Side-chain replacements in a minibinder against 6-O-methylguanine-DNA methyltransferase

The target is 6-O-methylguanine-DNA methyltransferase from Debaryomycetaceae.

Target sequence: MKITDESKVFYHSVYALIGKIPYGKVTSYGHIAYLLNRPQNSRLVGSSLKHLKFIAESLNREANPEDIIEPESVPWWRVISSAGKISPRGNSDNESRQARFLREEGVEVSNAYRIDLEKYGWFPDEVDF

Starting binder sequence: SEYARQVRQVISLLRYLYRRFRDRLSGAQRDEFEDLFDRLRAAVRRGTEESDDEIAQLLQQLREAFQRYLGIDPKEYLREHIQ

Modelled complex:
């Protein structure tokens, strides 16, 4: 996958927004896209997380060492579908890892990988950087 | 603190924007940006609840510097210039 200069701003912004999700809260791929004024790009937000390590490495080539994005510091597990469900994309190991990370934060995750968005959802109208 | 963790990716984003527009700044303006980034990174590295107010103030000063020296509100710039 090639990273263009135009897409680098998008990826930096996605990861910055995901970093703003509070501990023990979740949001949706679509809401991240909405906050970026790109509501049609929820699948690209999902792709950004699927390829997090590769994209971060590409962005880091231009960064000073103290300014790099550490993939492990991006709380990707806090992003789920708008239906309140851990995405079945990827493999079952990724789904169980995401559920475990959320449960460790005190988020109730059902055996069907569903989360109560009324209780755990984070859906602000805007976020300042 | 949780706030310090949240800010780490924001610093990366703001640093990226600063680098894109660095050539439009005077030496003194660059020094101001670099000092703000250094202090922000140090406060985030400490990561205590006592440093959260300092982090918030430094972020506000960075946003004000972007506006004053470059005419950019980072939030609005990103919303307008994302592919």
């Amino acid at each position: 996958m090639k990273i263009t200069d135009e897409s680098k701003v998008f990826y930096h912004s996605v990861y910055a927004l995901i970093g703003k999700i509070p501990y023990g809260k979740v949001t949706s791929y679509g809401h991240i896209a909405y906050l970026l004024n790109r509501p049609q790009n929820s699948r690209l937000v999902g792709s950004s997380l699927k390829h997090l390590k590769f994209i971060a490495e590409s962005l880091n080539r231009e960064a000073n060492p103290e300014d790099i994005i550490e993939p492990e510091s991006v709380p990707w597990w806090r992003v789920i579908s708008s239906a309140g469900k851990i995405s079945p994309r990827g493999n079952s190991d990724n789904e169980s890892r995401q559920a475990r990370f959320l449960r460790e934060e005190g988020v109730e995750v059902s055996n069907a990988y569903r989360i109560d968005l009324e209780k755990y959802g984070w859906f602000p109208d805007e976020v300042d950087f | 603190s949780e706030y310090a963790r949240q800010v780490r990716q924001v610093i990366s984003l703001l640093r990226y924007l600063y680098r894109r527009f660095r050539d439009r700044l005077s030496g003194a303006q660059r020094d101001e940006f670099e000092d703000l980034f250094d202090r922000l990174r140090a406060a985030v590295r400490r990561g205590t609840e006592e440093s959260d107010d300092e982090i918030a103030q430094l972020l506000q000063q960075l946003r004000e510097a972007f506006q004053r020296y470059l005419g950019i509100d980072p939030k609005e710039y990103l919303r307008e210039h994302i592919q």

All structures and binding effects here are computed predictions, so experiments might show something different.

Round 1 changes the binder's isoleucine 82 to serine, and the variant is predicted to bind the target better. In its loop, Ile82 rests against target Phe10, Leu36 and Arg38, and its backbone hydrogen bonds to Arg38. Serine keeps that bond and the Phe10 contact, while binder Arg79 takes over the contact with Leu36. A small polar side chain may let this end of the binder settle more comfortably. The variant becomes the parent, the design on which further replacements are made.

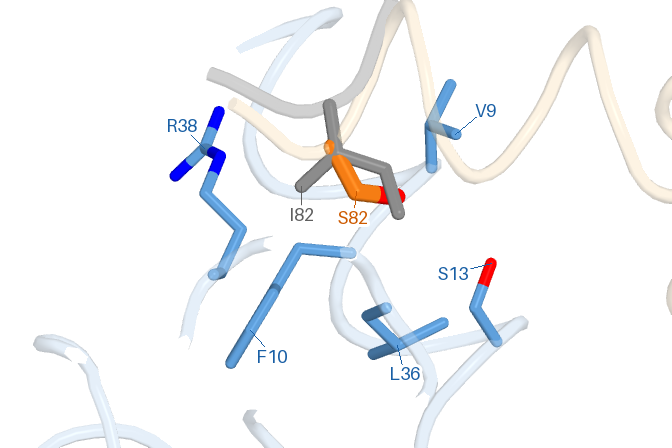
Isoleucine 82 to serine, with the old side chain gray, the new one orange, and target Phe10, Leu36 and Arg38 blue. The close-ups each come from a single predicted structure, whose polar contacts are dashed; the discussion ignores those that don't recur across predictions.

In round 2 the binder is altered by replacing arginine 15 with lysine, and its predicted grip stays about as it was. Both side chains reach from helix 1 to lie against target Asp67 and form a salt bridge with it. Either positive group apparently serves, and the parent is unchanged.

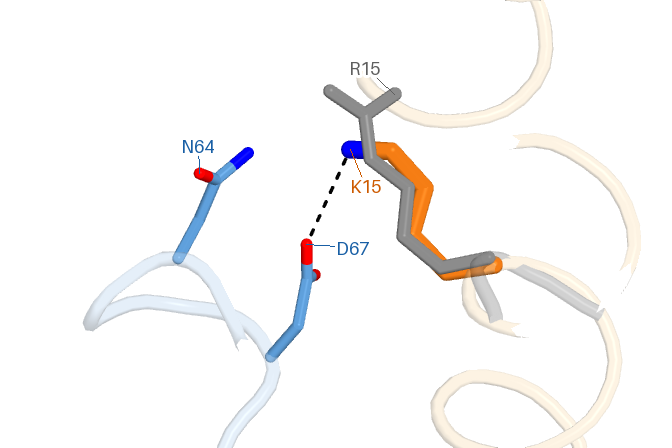
Arginine 15 to lysine, beside target Asn64 and Asp67.

Round 3 places arginine 15 to asparagine and histidine 81 to glutamine in the parent, and the pair seems inconsequential for predicted binding. Binder Asn15 trades the salt bridge with target Asp67 for a hydrogen bond. In helix 4, His81 only grazes the target, and glutamine finds no lasting partner. The result suggests that a neutral polar group can suffice at position 15. Neither replacement is kept.

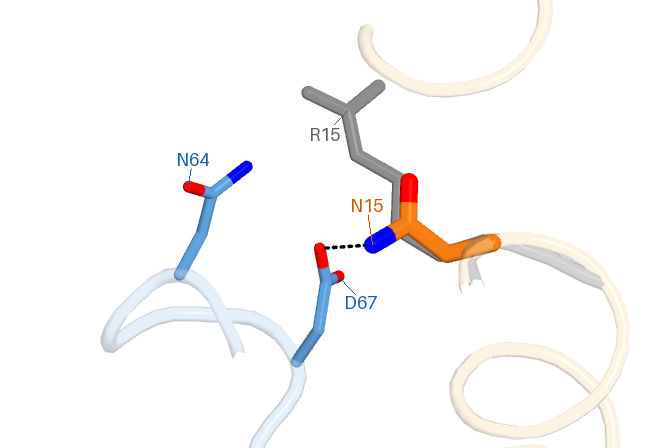
Arginine 15 to asparagine, beside target Asn64 and Asp67.

The proline 74 to isoleucine variant of round 4 is predicted to bind far better. Pro74, in binder helix 4, has no stable contact with the target, whereas isoleucine lies against target Phe129. Binder Val10, Leu13 and Leu78 already gather around that aromatic residue, so isoleucine plausibly completes a hydrophobic cluster. Removing proline also restores a backbone amide hydrogen and may help the helix adjust. This variant is the new parent.

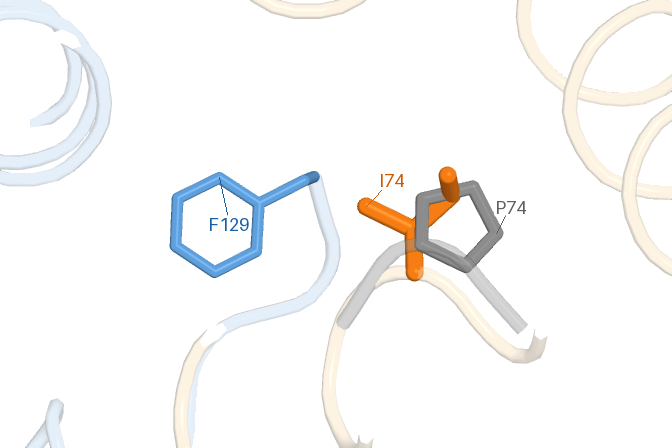
Proline 74 to isoleucine, with target Phe129.

Round 5 alters the binder from lysine 75 to asparagine, leaving its modelled hold much the same. Lys75 in helix 4 forms salt bridges with target Glu126 and Asp128. Asparagine instead hydrogen bonds to Asp128 and the backbone of Phe129, while binder Arg63 and Ile74 lose their packing against Phe129. The new bonds may offset these losses. The parent keeps lysine.

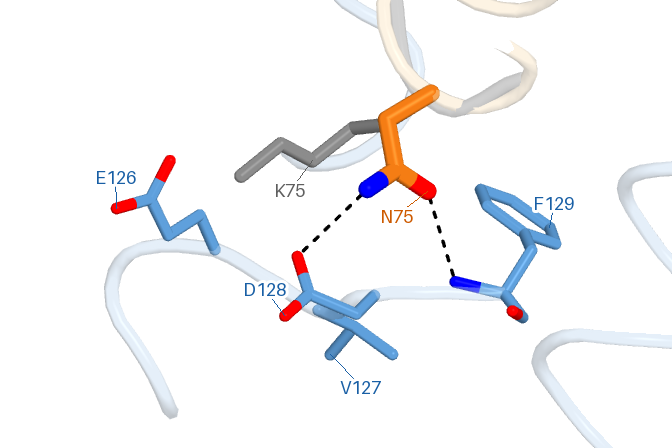
Lysine 75 to asparagine, with target Glu126, Asp128 and Phe129.

In round 6, glutamine 83 to asparagine appears to matter little for computed binding. Gln83, at the binder's tip, only brushes target Glu6, Phe10 and Arg38. The shorter amide gains a hydrogen bond to Arg38, but such a bond at a chain end probably competes with water and earns little. The replacement is set aside.

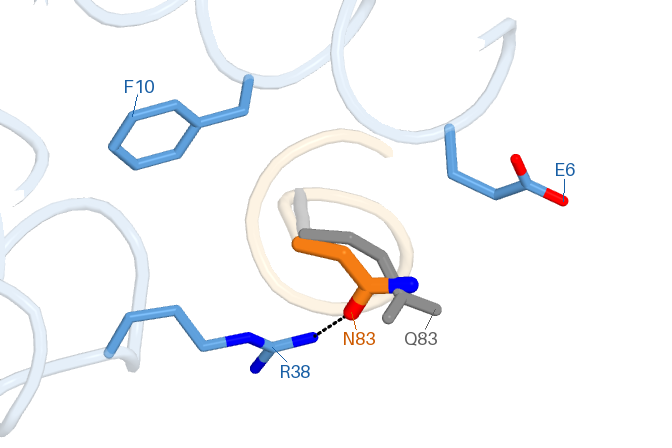
Glutamine 83 to asparagine, near target Glu6, Phe10 and Arg38.

The round 7 variant, serine 82 to phenylalanine, is expected to bind worse. In the parent, Ser82 touches target Phe10 and Leu36. The ring spreads over target Val9, Phe10, Ser13 and Arg38, but binder Arg79 loses its contact with Leu36, and binder Glu80 loses a backbone hydrogen bond to Arg38. Since isoleucine also trails serine, bulk here seems to cost more in the fit of its neighbors than it gains in packing. Serine stays.

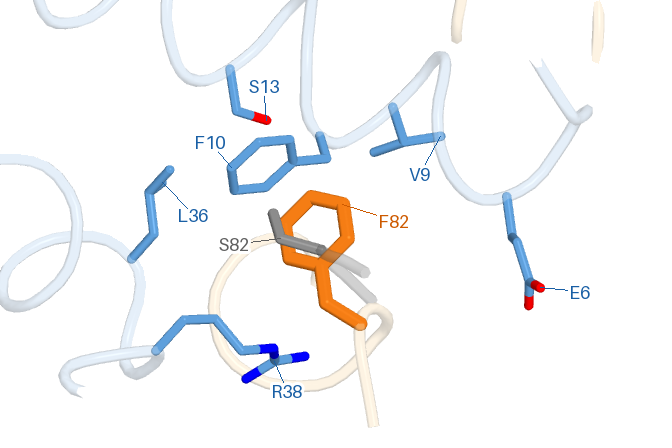
Serine 82 to phenylalanine, among target Val9, Phe10, Ser13, Leu36 and Arg38.

Round 8 changes the binder's tyrosine 16 to leucine, which greatly loosens its predicted grip. Tyr16 in helix 1 lies against target Lys8 and His12. Leucine touches both and adds target Val9, so the contacts alone do not explain the drop. Perhaps a broad, flat ring covers the histidine and the lysine's hydrocarbon stem in a way that a branched side chain cannot. The parent keeps tyrosine.

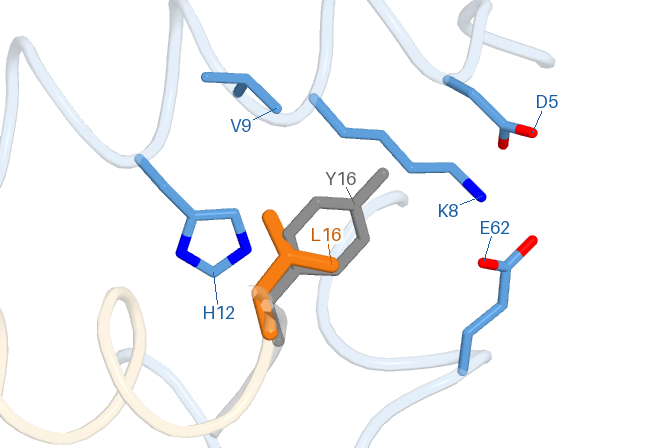
Tyrosine 16 to leucine, with target Lys8, Val9 and His12.

Glutamate 2 to arginine, placed in the parent in round 9, seems neutral for predicted binding. Glu2, at the start of binder helix 1, leans on target Tyr23 and pairs with target Arg78. Arginine retains the Tyr23 contact and gives up the salt bridge, which suggests that this charge pair contributes little. The parent stands.

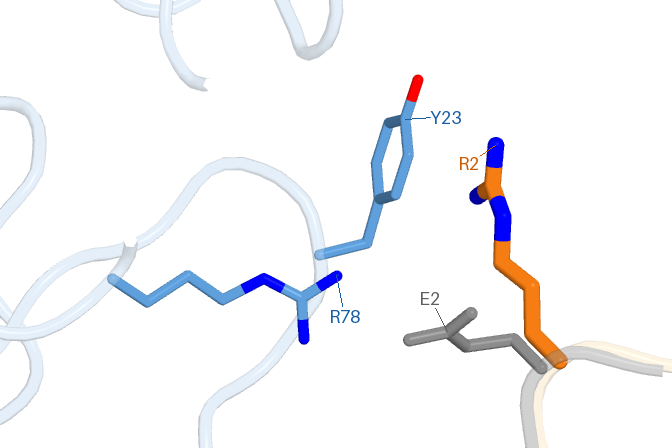
Glutamate 2 to arginine, beside target Tyr23 and Arg78.

Round 10 combines arginine 41 to glutamate with isoleucine 74 to valine, and the variant is modelled as binding worse. Arg41 in binder helix 2 forms salt bridges with target Glu66 and Asp67, whereas glutamate puts a negative charge beside Glu66. Valine, one carbon smaller than isoleucine, scarcely reaches target Phe129. Either change could hurt, and this round cannot separate them. Both are dropped.

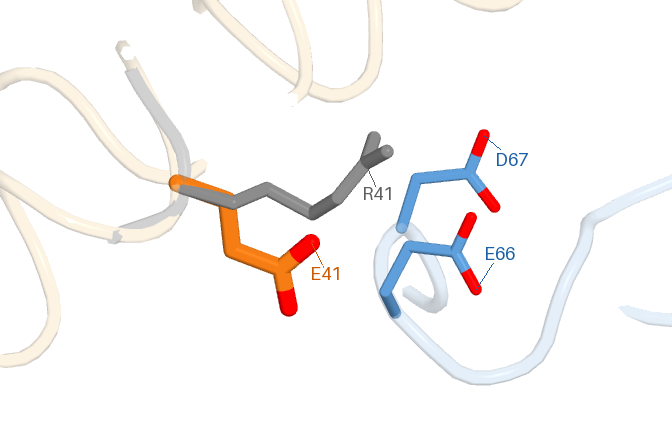
Arginine 41 to glutamate, with target Glu66 and Asp67.

In round 11 the binder receives valine 10 to isoleucine and arginine 15 to lysine, and its computed hold weakens. Val10 in helix 1 touches target Phe129, but isoleucine meets target Lys20 instead. Binder Lys15 preserves the salt bridge with target Asp67. Because that lysine is harmless in the earlier parent of round 2, the likelier cause is position 10 leaving the cluster around Phe129. Neither is carried forward.

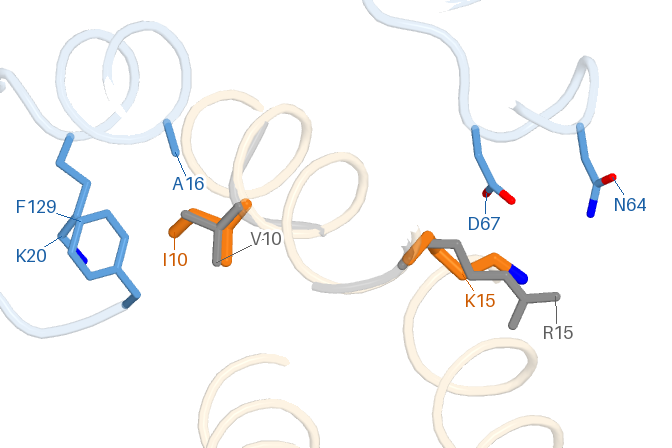
Valine 10 to isoleucine and arginine 15 to lysine, with target Lys20, Asp67 and Phe129.

Round 12 introduces arginine 5 to leucine and glutamine 83 to tyrosine, apparently with little consequence for predicted binding. Arg5 in binder helix 1 sits near the similarly charged target Arg78. Leucine removes that possible repulsion but makes no lasting contact. Binder Tyr83, like the glutamine, only skims the surface around target Phe10 and Arg38. Both positions look peripheral, and the parent is retained.

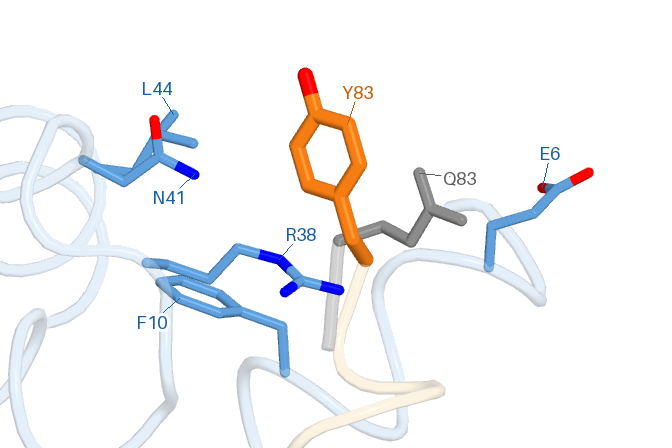
Glutamine 83 to tyrosine, near target Glu6, Phe10, Arg38, Asn41 and Leu44.

The leucine 13 to phenylalanine variant of round 13 is predicted to bind worse. Leu13 in binder helix 1 fits among target His12, Ala16 and Phe129. Phenylalanine keeps His12 and reaches target Val9 but leaves the other two, and binder Ile74 also loses Phe129. The ring seems to be a poor shape for this space, disturbing the cluster despite being hydrophobic. Leucine stays.

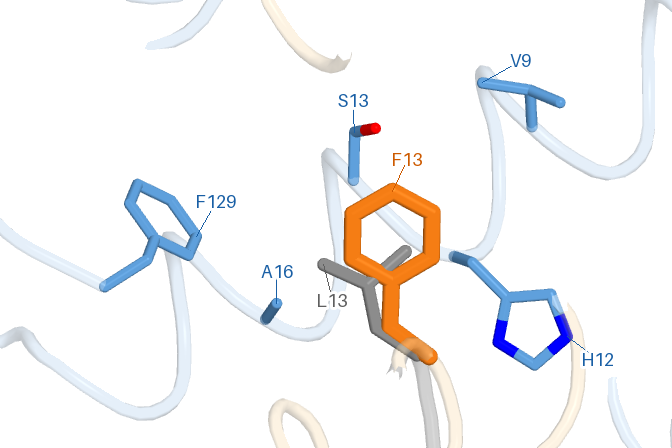
Leucine 13 to phenylalanine, among target Val9, His12, Ala16 and Phe129.

Round 14 alters the binder by arginine 41 to glutamate alone, and its predicted grip loosens. The salt bridges to target Glu66 and Asp67 vanish, and glutamate hardly reaches either residue, as one might expect of an acid facing an acidic loop. This replacement could therefore account for round 10, leaving the effect of valine at binder position 74 unsettled. The parent keeps arginine.

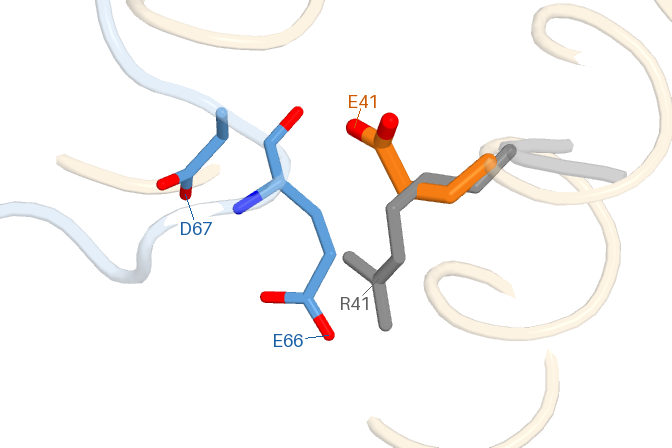
Arginine 41 to glutamate, beside target Glu66 and Asp67.

In round 15, leucine 13 to histidine together with histidine 81 to valine appears strongly unfavorable to modelled binding. The variant has no reliable predicted placement on the target, so its contacts cannot be read. In the parent, Leu13 nestles against target His12, Ala16 and Phe129, while binder His81 is marginal. A polar ring in the hydrophobic cluster is a reasonable suspect, though the valine may share the blame. Both are discarded.

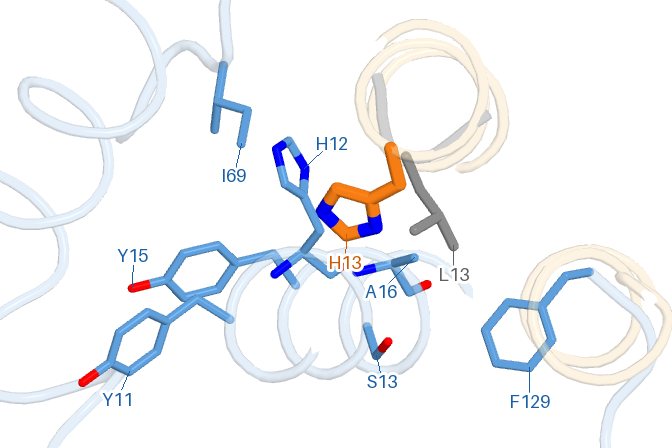
Leucine 13 to histidine, laid onto the parent's pose, with target His12, Ala16 and Phe129.

The round 16 variant, arginine 20 to alanine with lysine 75 to leucine, is expected to bind far worse. Arg20 in binder helix 1 has only glancing contact with target Asp5, Glu6 and Val9, and alanine has none that persists. Binder Leu75 touches target Phe129 but forfeits the salt bridges to Glu126 and Asp128, and unlike asparagine its side chain offers no hydrogen bonds in return. Each replacement removes a positive charge near target acids, so both may contribute. The parent is unchanged.

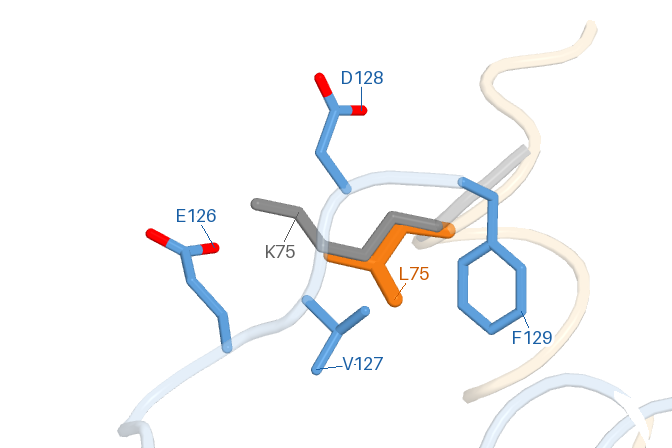
Lysine 75 to leucine, with target Glu126, Asp128 and Phe129.

Round 17 changes the binder's glutamate 2 to tryptophan, and its computed grip slackens. Tryptophan keeps the contact with target Tyr23 and loses the salt bridge to target Arg78. Arginine does the same without penalty in round 9, so the lost bridge is not a sufficient explanation. This helix end may simply suit a flexible, charged side chain better than a large ring. Glutamate stays.

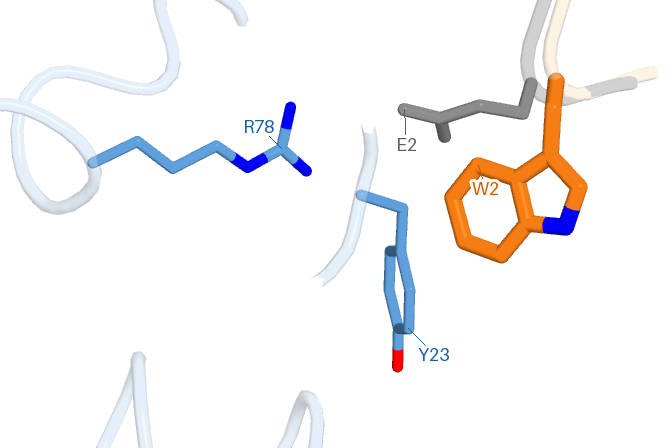
Glutamate 2 to tryptophan, beside target Tyr23 and Arg78.

Round 18 places serine 12 to proline and leucine 78 to valine in the parent, and the pair seems favorable to predicted binding. In binder helix 1, Ser12 hydrogen bonds to the backbone of target Asp67, whereas proline rests on target Ile69. In helix 4, valine keeps leucine's contact with target Phe129 and adds target Ser13. Binder Gln9 also shifts from target Tyr15 and Ala16 toward Gly19 and Ser73. Proline usually strains a helix, but here the pair may permit a closer fit. Neither is tested alone, and both are carried forward.

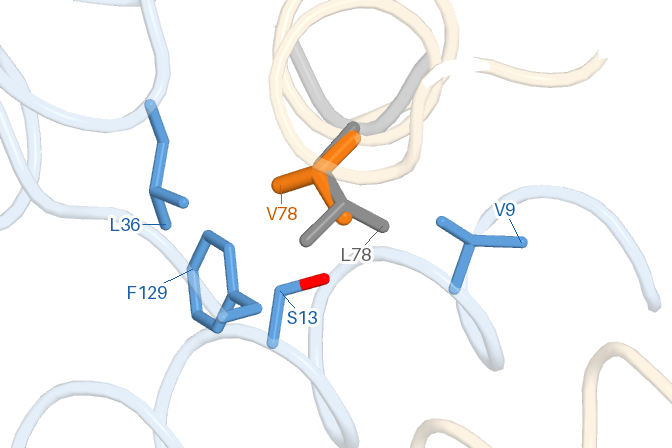
Leucine 78 to valine, with target Val9, Ser13, Leu36 and Phe129.

The best design of the series carries serine 12 to proline, proline 74 to isoleucine, leucine 78 to valine and isoleucine 82 to serine. It is predicted to bind far better than the start, and its interface is modelled with confidence.

Final binder sequence: SEYARQVRQVIPLLRYLYRRFRDRLSGAQRDEFEDLFDRLRAAVRRGTEESDDEIAQLLQQLREAFQRYLGIDIKEYVREHSQ

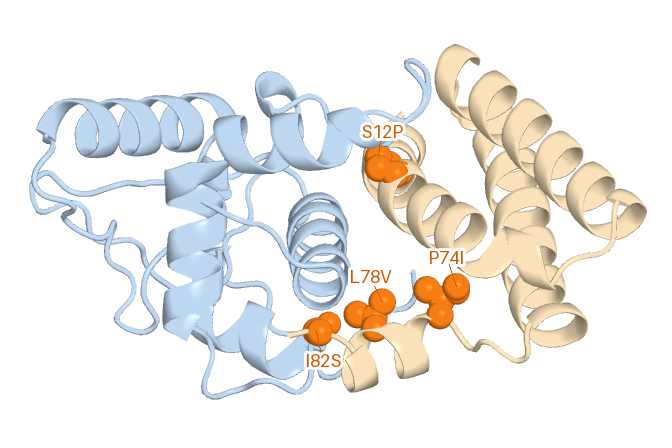
The whole final complex, with the target pale blue, the binder pale orange and the side chains that differ from the start as orange spheres.

Against this target, the predictions favor above all a well-fitted hydrophobic cluster around target Phe129, built from binder Val10, Leu13, Ile74 and Val78. Isoleucine at 74 gives the largest predicted gain, while Val78 is supported only in combination with Pro12. Shape appears to matter as much as hydrophobicity, since variants with a larger residue at 10 or a ring at 13 fare worse. The predictions also prefer tyrosine to leucine at binder position 16, against target Lys8 and His12, and a small serine at 82, beside target Phe10 and Arg38.

Around this core, the predictions favor positive or hydrogen-bonding partners for the target's acids: arginine at binder position 41 facing target Glu66 and Asp67, arginine, lysine or asparagine at 15 facing Asp67, and lysine or asparagine at 75 facing Asp128. Binder positions 5 and 83 look tolerant. The choices to avoid are a negative charge at 41, bulk at 82, tryptophan at 2, and nonpolar residues at 20 and 75 together.